Scientist: The target is RNA polymerase sigma-B factor from Glycomyces, possibly just one domain of it. What site does our minibinder cover?

Target: MLVQHLPVPSTPTRADEFTPLLAQLQGLADGDPRAGLVREEVVIAAVPLLHHIAYRFTGRGLPQDQLLEIAAAALNAAVDRFTQARSGDFLAYAVPRIADELRRRCHTES

Starting binder: SDLTPEQEAVIEKIKEVLTELKETVVERVFAMGGLSDEAAEKIHKELVDEVKAMEATTEEDKMFRSALKFMLKHLKKLLRYLREYLKEQGENQ

Folding the sequences together gives this model.
């Protein structure tokens, strides 16, 4: 029996921490009631990432709460597109799209 | 994108708090004998009140509080989805 020493708690926003969540979502049949659970777990795991990206848009006319909601919606769209037919680096795919949507919303609503 | 040391510290705090909040929510659900609307609402209110009590005088602190409130909103949604899923597994439920 192998006893592993537990590491210091890691952050949930590294790319390798999204991989198991995305794999779970990809493995679910259409209409599976677990889809909502996994999607919320992705958003929660992404909070440090969403905060990091949204921080660059503070003071441009939208409150922080709204920036985070916009970023989360863009994240969910990126998750859907990435899990359909993509492999590779989810963060490299998602981060530019989240930033573009925040930029678009700040420009349109200012 | 280069962050200031202060911005990096806020991000690290959020990561640590996310881990602790997720564990706290799980522990409180089990301590309350299972997941219910009352349990989810109570846990959410308690944690939101704690976040509201945080001192937030700098812009970074205000953003930190916003990120925590956002996370708590989604934890509440997660608990709702979990309850609905467990109910659909049909044990009595």
């Amino acid at each position: 029996m192998l006893v592993q020493h537990l590491p210091v708690p890691s952050t949930p926003t590294r790319a390798d921490e999204f991989t198991p969540l995305l794999a779970q979502l990809q493995g679910l049949a259409d209409g599976d009631p677990r889809a909502g659970l996994v999607r919320e777990e992705v958003v929660i795991a992404a909070v440090p990432l969403l905060h990091h990206i949204a921080y660059r848009f503070t003071g441009r006319g939208l409150p922080q709460d709204q920036l985070l909601e916009i970023a989360a919606a863009a994240l969910n769209a990126a998750v859907d597109r990435f899990t359909q037919a993509r492999s590779g680096d989810f963060l490299a795919y998602a981060v530019p799209r989240i930033a573009d949507e925040l930029r678009r919303r700040c420009h349109t609503e200012s | 994108s280069d962050l200031t040391p202060e911005q990096e510290a806020v991000i690290e705090k959020i990561k640590e708090v996310l881990t602790e909040l997720k564990e706290t929510v799980v522990e409180r659900v089990f301590a309350m004998g299972g997941l219910s609307d009352e349990a989810a609402e109570k846990i959410h209110k308690e944690l939101v009140d704690e976040v509201k009590a945080m001192e937030a005088t700098t812009e970074e602190d205000k953003m930190f509080r916003s990120a925590l409130k956002f996370m708590l909103k989604h934890l509440k949604k997660l608990l709702r989805y979990l309850r609905e899923y467990l109910k659909e597994q049909g044990e009595n439920q």

Colleague: A mostly helical surface. The target's L37, I44, V47, P48 and L68 are hydrophobic, E40, Q64, D65 and E69 are polar, and H51, H52 and Y55 offer rings. The binder meets it mainly with helices 1 and 3. All structures here are modeled, so every effect on binding is a prediction.

Scientist: Call the best design so far the template. What about the binder changes L3F, E60L and A67G? L3 touches target H52, E60 grazes Y55, and A67 rests on H51.

Colleague: The mutant comes out behind in the prediction. F3 reaches target H51, H52 and Y55, but L60 has no steady partner and G67 only brushes H51. The pose shifts, perhaps because glycine loosens helix 3.

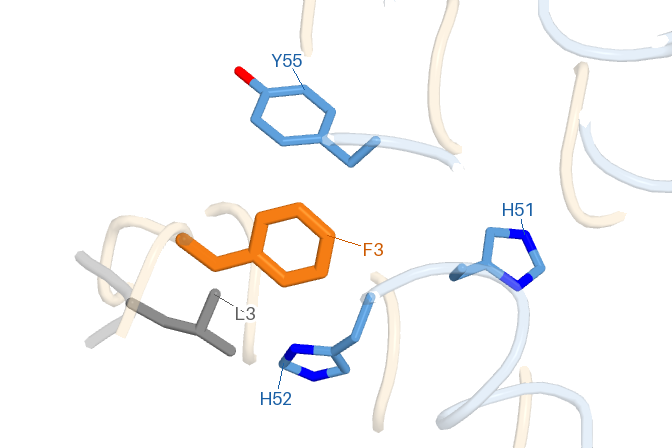
L3F near target H51, H52 and Y55, with the old side chain gray, the new one orange and target residues blue. Throughout, dashed lines are the polar contacts of just the one model drawn; the discussion ignores those that don't recur across predictions.

Scientist: And T19Q with L78Y? T19 skims target P9, while L78 lies against L37, E40 and I44.

Colleague: A predicted gain, and this becomes the template. Y78 keeps those partners and adds target P9 and E41, while Q19 only grazes T11. A ring with a polar tip plausibly suits this mixed surface, though neither change is tested alone.

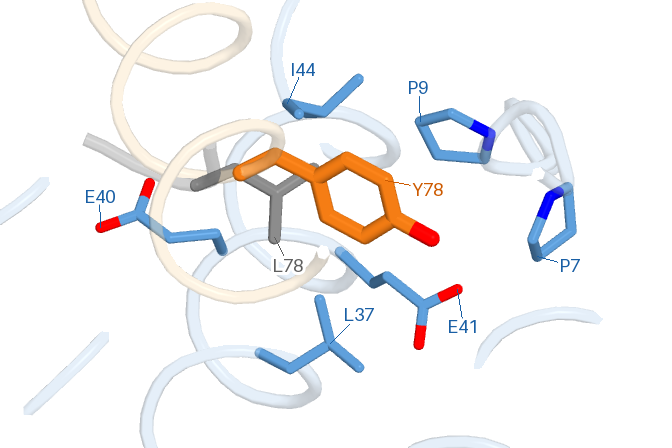
L78Y with target P7, P9, L37, E40, E41 and I44.

Scientist: S66F and F70M? S66 hydrogen-bonds to target D65, and F70 nestles among V43, V47, L50, L68, E69 and A72.

Colleague: A large predicted loss. No reliable pose emerges, so contacts cannot explain it. Phenylalanine does lack serine's hydrogen-bonding group.

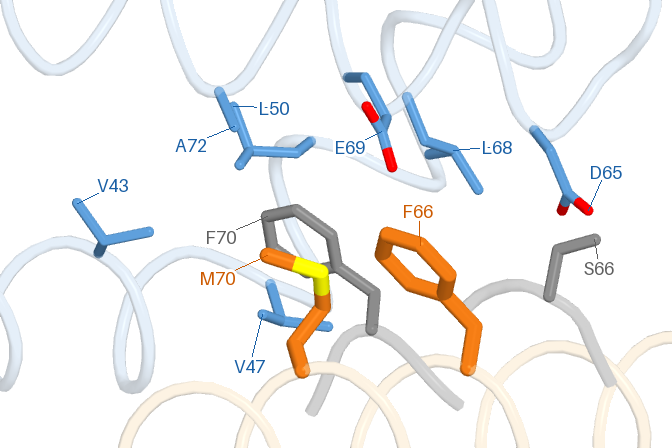
F70M and S66F with target residues including V47, D65 and L68.

Scientist: What about F70L with M71L? F70 occupies that same patch, and M71 touches target I44 and V47.

Colleague: The pair is predicted to be harmless, and the template stays. L71 keeps both partners, while L70 retains only target A72. The phenylalanine's broad reach appears dispensable.

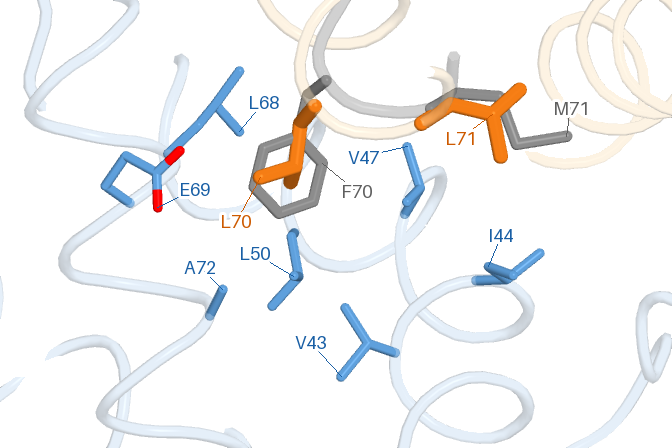
F70L and M71L with target residues including I44, V47 and A72.

Scientist: K22W, A67Y and F70I? K22 touches target V8 and hydrogen-bonds to T11 and the P9 backbone. A67 meets H51, and F70 its usual patch.

Colleague: They are predicted to diminish binding sharply. W22 lies along target P7 to P9, bonding to the P7 backbone, Y67 merely grazes L68, and I70 touches L68 and E69. Tyrosine may be too bulky for alanine's place.

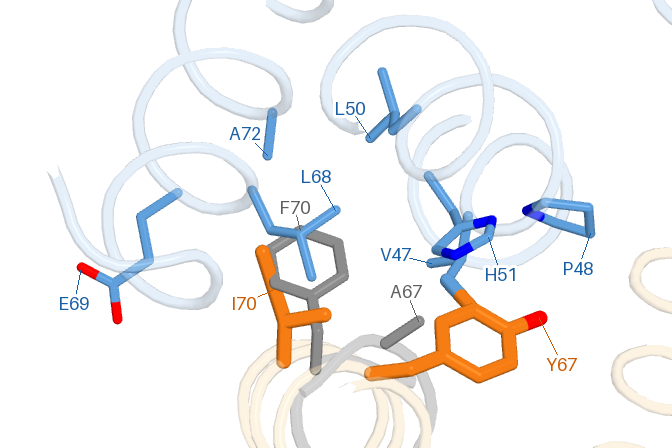
F70I and A67Y with target residues including H51, L68 and E69.

Scientist: Take K22E and A67R, from the same contacts with target V8, P9, T11 and H51.

Colleague: That comes out behind in the prediction. R67 touches target V47 and P48 and hydrogen-bonds to H51, but E22 has no steady contact and the pose shifts. The new bond may not repay what lysine supplied.

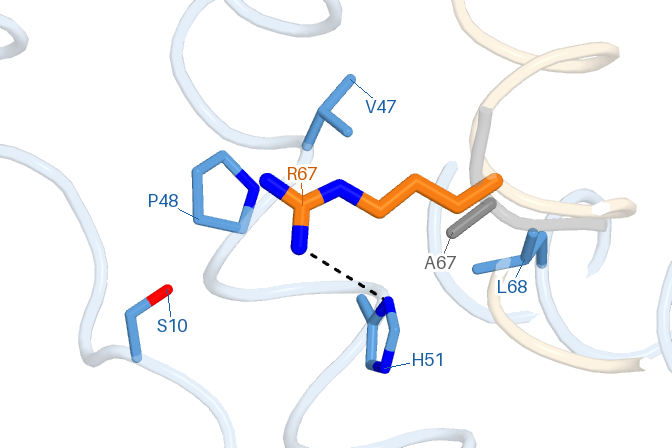
A67R with target residues including V47, P48 and H51.

Scientist: I11N with F70L? I11 now just brushes target P48, and F70 still spans V43 to A72.

Colleague: This is predicted to boost binding, and both changes enter the template. N11 sits against target P48 and H51, and L70 against L68 and A72. Since F70L appeared in a neutral pair, I suspect the asparagine, whose amide suits a histidine neighbor.

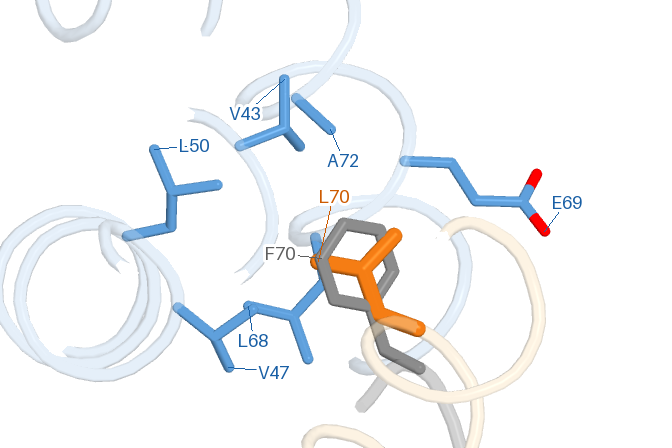
F70L with target residues including V47, L68 and A72.

Scientist: L3W, E8A and A67G? L3 touches target H52 and Y55, E8 has no steady partner, and A67 now skims V47 and L68.

Colleague: The prediction puts it far behind. W3 hydrogen-bonds to target H52 but gives up Y55, while A8 and G67 alter little locally. Glycine could again be weakening the helix.

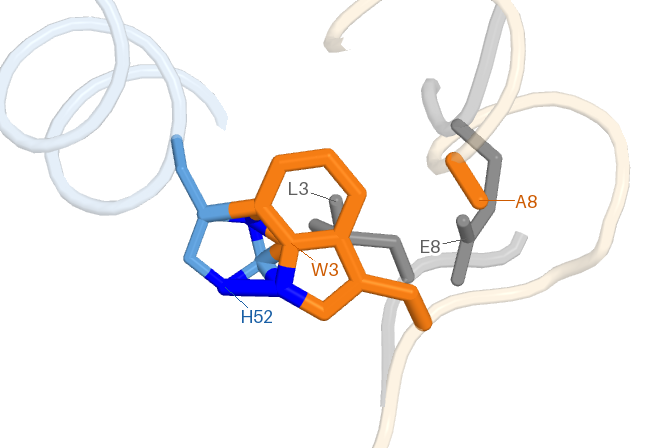
L3W and E8A near target H52, with the old binder laid onto the new pose.

Scientist: V10L, K62E and Y81K? V10 touches target H51, K62 nothing steadily, and Y81 covers G36, L37 and E40.

Colleague: A predicted loss. K81 keeps those partners and forms a salt bridge with target E40, L10 stays on H51, and E62 grazes Q64. The pose shifts, and binder N11 loses P48. An exposed salt bridge may be a poor trade for a ring.

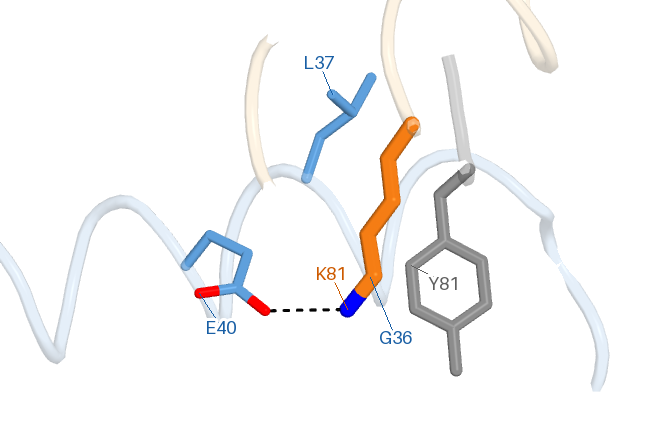
Y81K with target G36, L37 and E40.

Scientist: How about L3I and N11W? L3 meets target H52 and Y55, and N11 meets P48 and H51.

Colleague: They are predicted to be harmful. I3 keeps only target H52, and W11 lies on P48, L49 and H52, leaving H51. A compact polar residue seems to fit position 11 better.

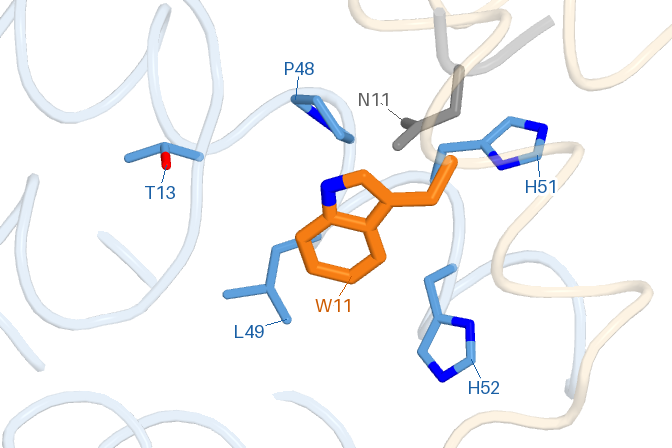
N11W with target residues including P48, L49, H51 and H52.

Scientist: E8I, A67I and Y78W? E8 is free, A67 skims target V47 and L68, and Y78 touches L37, E40 and E41.

Colleague: A heavy predicted loss. W78 adds target I44 and a hydrogen bond to E41, I67 meets H51, and I8 stays free. The pose shifts and binder L70 loses A72, possibly because the bulkier residues displace helix 3.

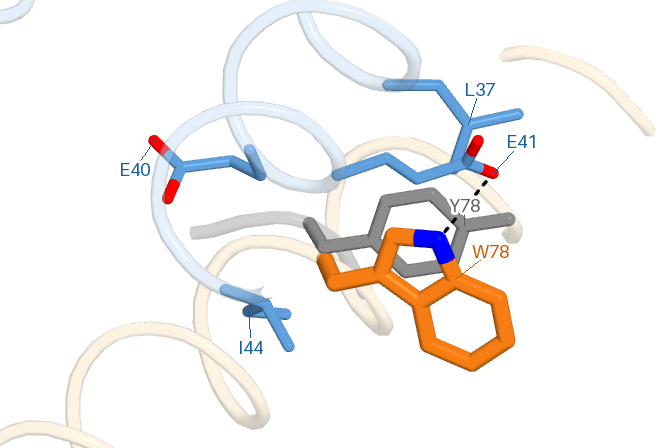
Y78W with target L37, E40, E41 and I44.

Scientist: N11A with M63S? N11 contacts target P48 and H51, while M63 touches H51, Y55, T58 and Q64.

Colleague: It comes out behind in the prediction. S63 hydrogen-bonds to target H51 and still touches Y55 and Q64, but A11 has no steady contact. Losing the asparagine is a plausible cause.

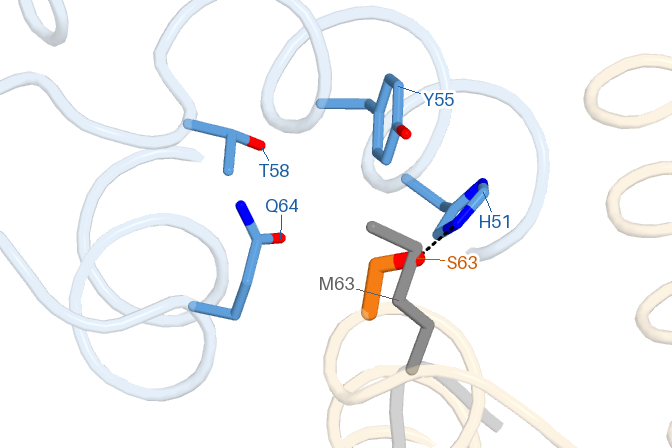
M63S with target H51, Y55, T58 and Q64.

Scientist: I14A and E88I? I14 rests on target V47, P48 and H51, and E88 grazes P33.

Colleague: These are predicted to diminish binding. I88 settles against target P33, but A14 only brushes H51 and the pose shifts. Alanine is probably too short for this central hydrophobic spot.

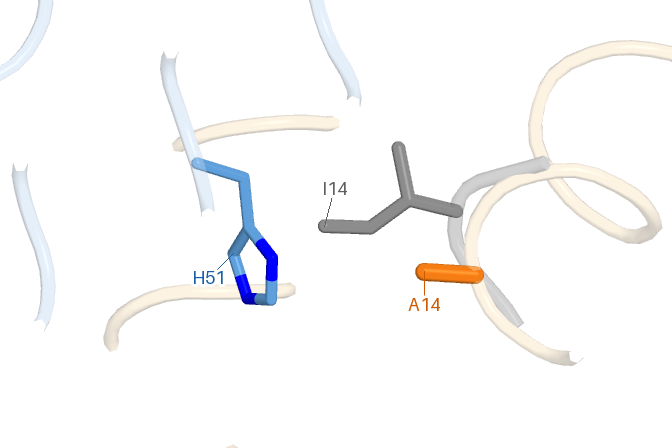
I14A near target H51, with the old binder laid onto the new pose.

Scientist: E8N and A67P? E8 lacks a steady partner, and A67 lightly meets target V47 and L68.

Colleague: Strongly harmful, according to the prediction. N8 stays free and P67 touches target H51 and L68, but binder M63 loses H51, Y55 and T58. Proline lacks the backbone NH a helix needs, so it likely distorts helix 3.

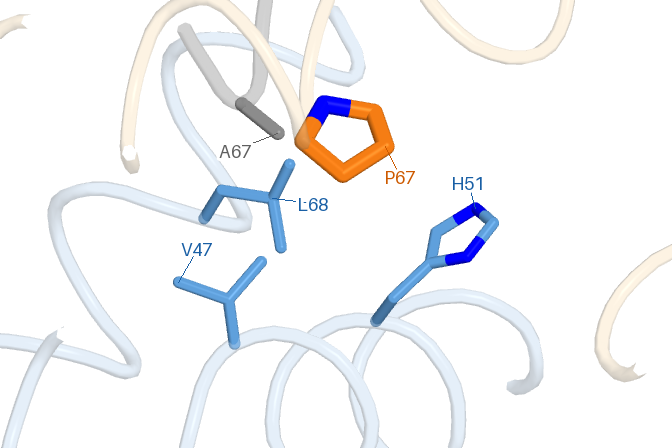
A67P with target V47, H51 and L68.

Scientist: L70F with Y81R? L70 touches target L68 and A72, and Y81 lies over G36, L37 and E40.

Colleague: The result is a predicted loss. F70 regains its broad patch and R81 forms a salt bridge with target E40, yet binder N11, I14 and L18 lose P48, V47 and I44, respectively. Gains on helix 3 may come at helix 1's expense.

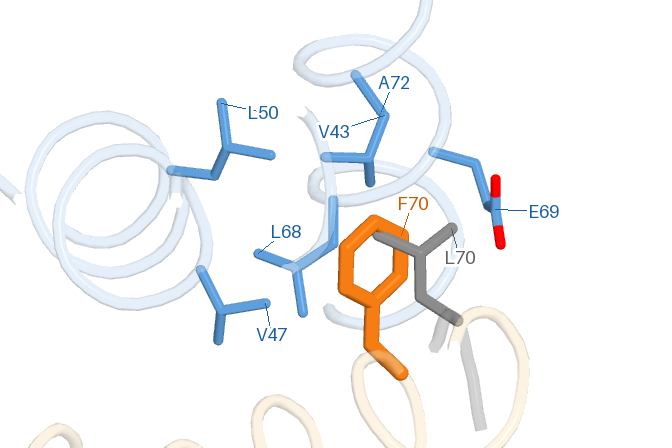
L70F with target V43, V47, L50, L68, E69 and A72.

Scientist: M63H, M71Y and L75I? M63 touches target H51, Y55, T58 and Q64, M71 meets V47, and L75 skims I44.

Colleague: This mutant falls behind in the prediction. H63 drops target T58, Y71 adds I44, and I75 meets P9 and I44. The same helix 1 contacts disappear, perhaps through crowding.

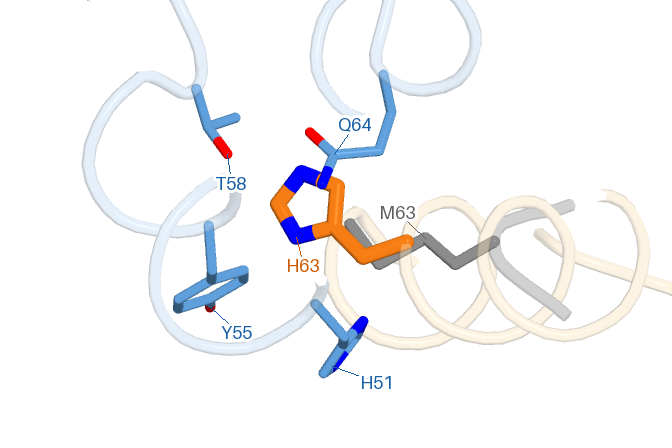
M63H with target H51, Y55, T58 and Q64.

Scientist: L18I and E88Y? L18 sits on target I44, A45 and P48, and E88 brushes P33.

Colleague: The prediction is about level, so we keep the template. I18 holds target I44 and P48, and Y88 leans on P33. The similar hydrophobe seems tolerated, with no evident reward at the edge.

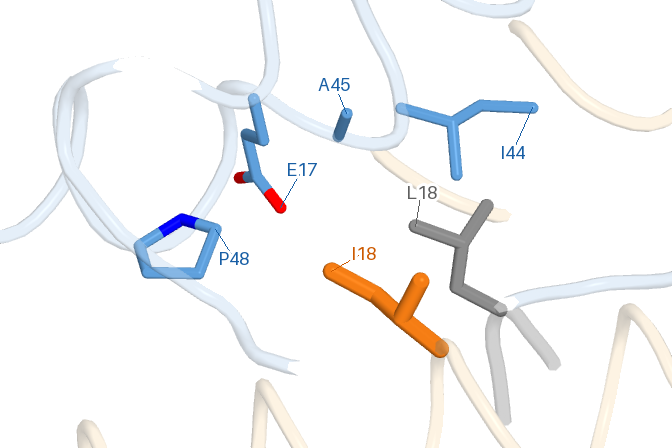
L18I with target E17, I44, A45 and P48.

Scientist: K15F, M63S and S66N? K15 touches target P48, and M63 meets H51, Y55, T58 and Q64. S66 touches Q64 and hydrogen-bonds to D65.

Colleague: It comes out ahead in the prediction and becomes the template. F15 contacts target P12 and P48, and aromatic rings pair well with prolines. S63 hydrogen-bonds to H51 and Q64, N66 bonds to Q64 and touches D65, and binder N11 gains a bond to H51. This polar network may explain why M63S fares better here than beside N11A, though the credit cannot be divided.

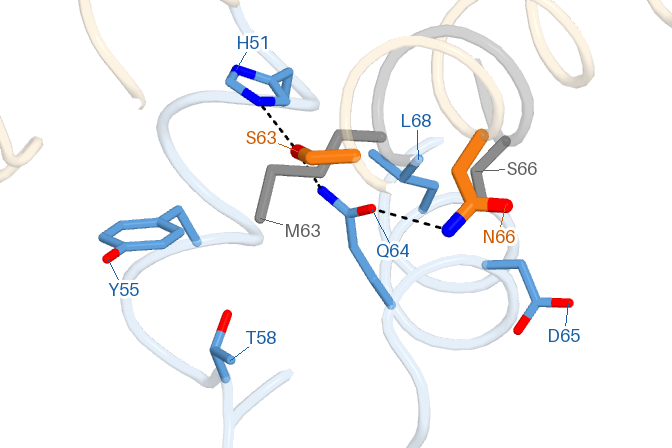
M63S and S66N with target residues including H51, Q64 and D65.

Scientist: V10L and M71L? V10 touches target H51, and M71 touches V47.

Colleague: A steep predicted loss. L71 keeps target V47, but L10 has no steady contact. Binder Q7 loses its hydrogen bond to H51, and N11 its bond to the P48 backbone. M71L was tolerated in an earlier pair and both V10L mutants lose, so position 10 is my suspect.

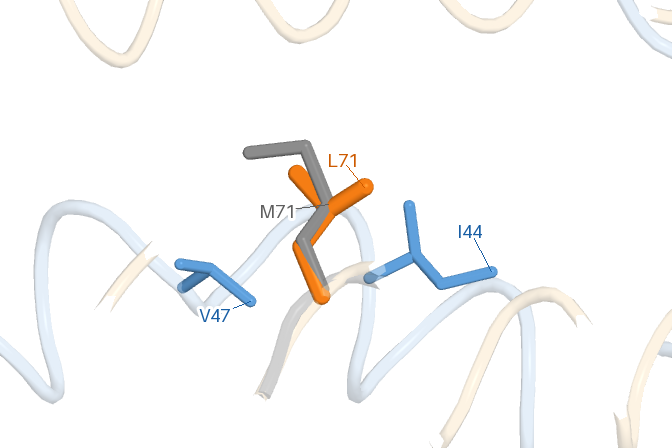
M71L with target I44 and V47.

Scientist: Which design is best overall?

Colleague: The template carrying I11N, K15F, T19Q, M63S, S66N, F70L and L78Y. It comes out far ahead of the start in the prediction, with a confidently modeled interface.

Final binder: SDLTPEQEAVNEKIFEVLQELKETVVERVFAMGGLSDEAAEKIHKELVDEVKAMEATTEEDKSFRNALKLMLKHLKKYLRYLREYLKEQGENQ

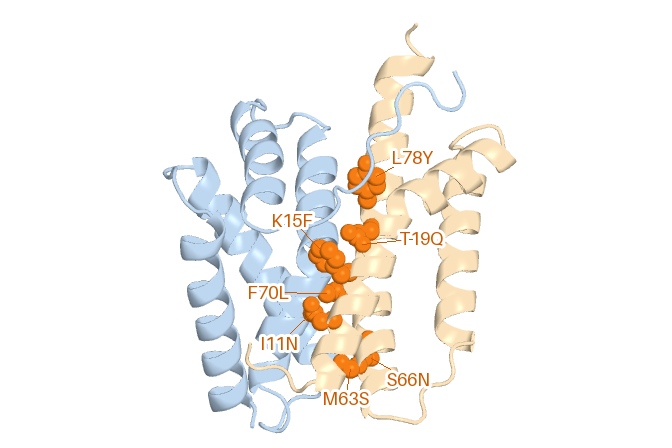
The final complex, target pale blue and binder pale orange, with side chains that differ from the start as orange spheres.

Scientist: So what does this target want from a binder?

Colleague: The predictions favor compact polar residues at binder positions 11, 63 and 66, hydrogen-bonding around target H51 and Q64. They favor hydrophobes at 14, 18, 70 and 71 over the ridge of target I44, V47 and P48, with leucine sufficient at 70. Rings suit the flanks: binder F15 against target P12 and P48, and Y78 and Y81 over L37 and E40, with Y78 also bonding to the backbone of target P7 and V8.

They lean toward keeping binder L3, V10 and A67, since every mutant replacing one of them loses. They also argue against shrinking I14, putting tryptophan at 11 or trading Y81 for a positive charge. These are inferences from combined changes, but extra contacts at one position repeatedly fail to bring a predicted gain when others are lost elsewhere.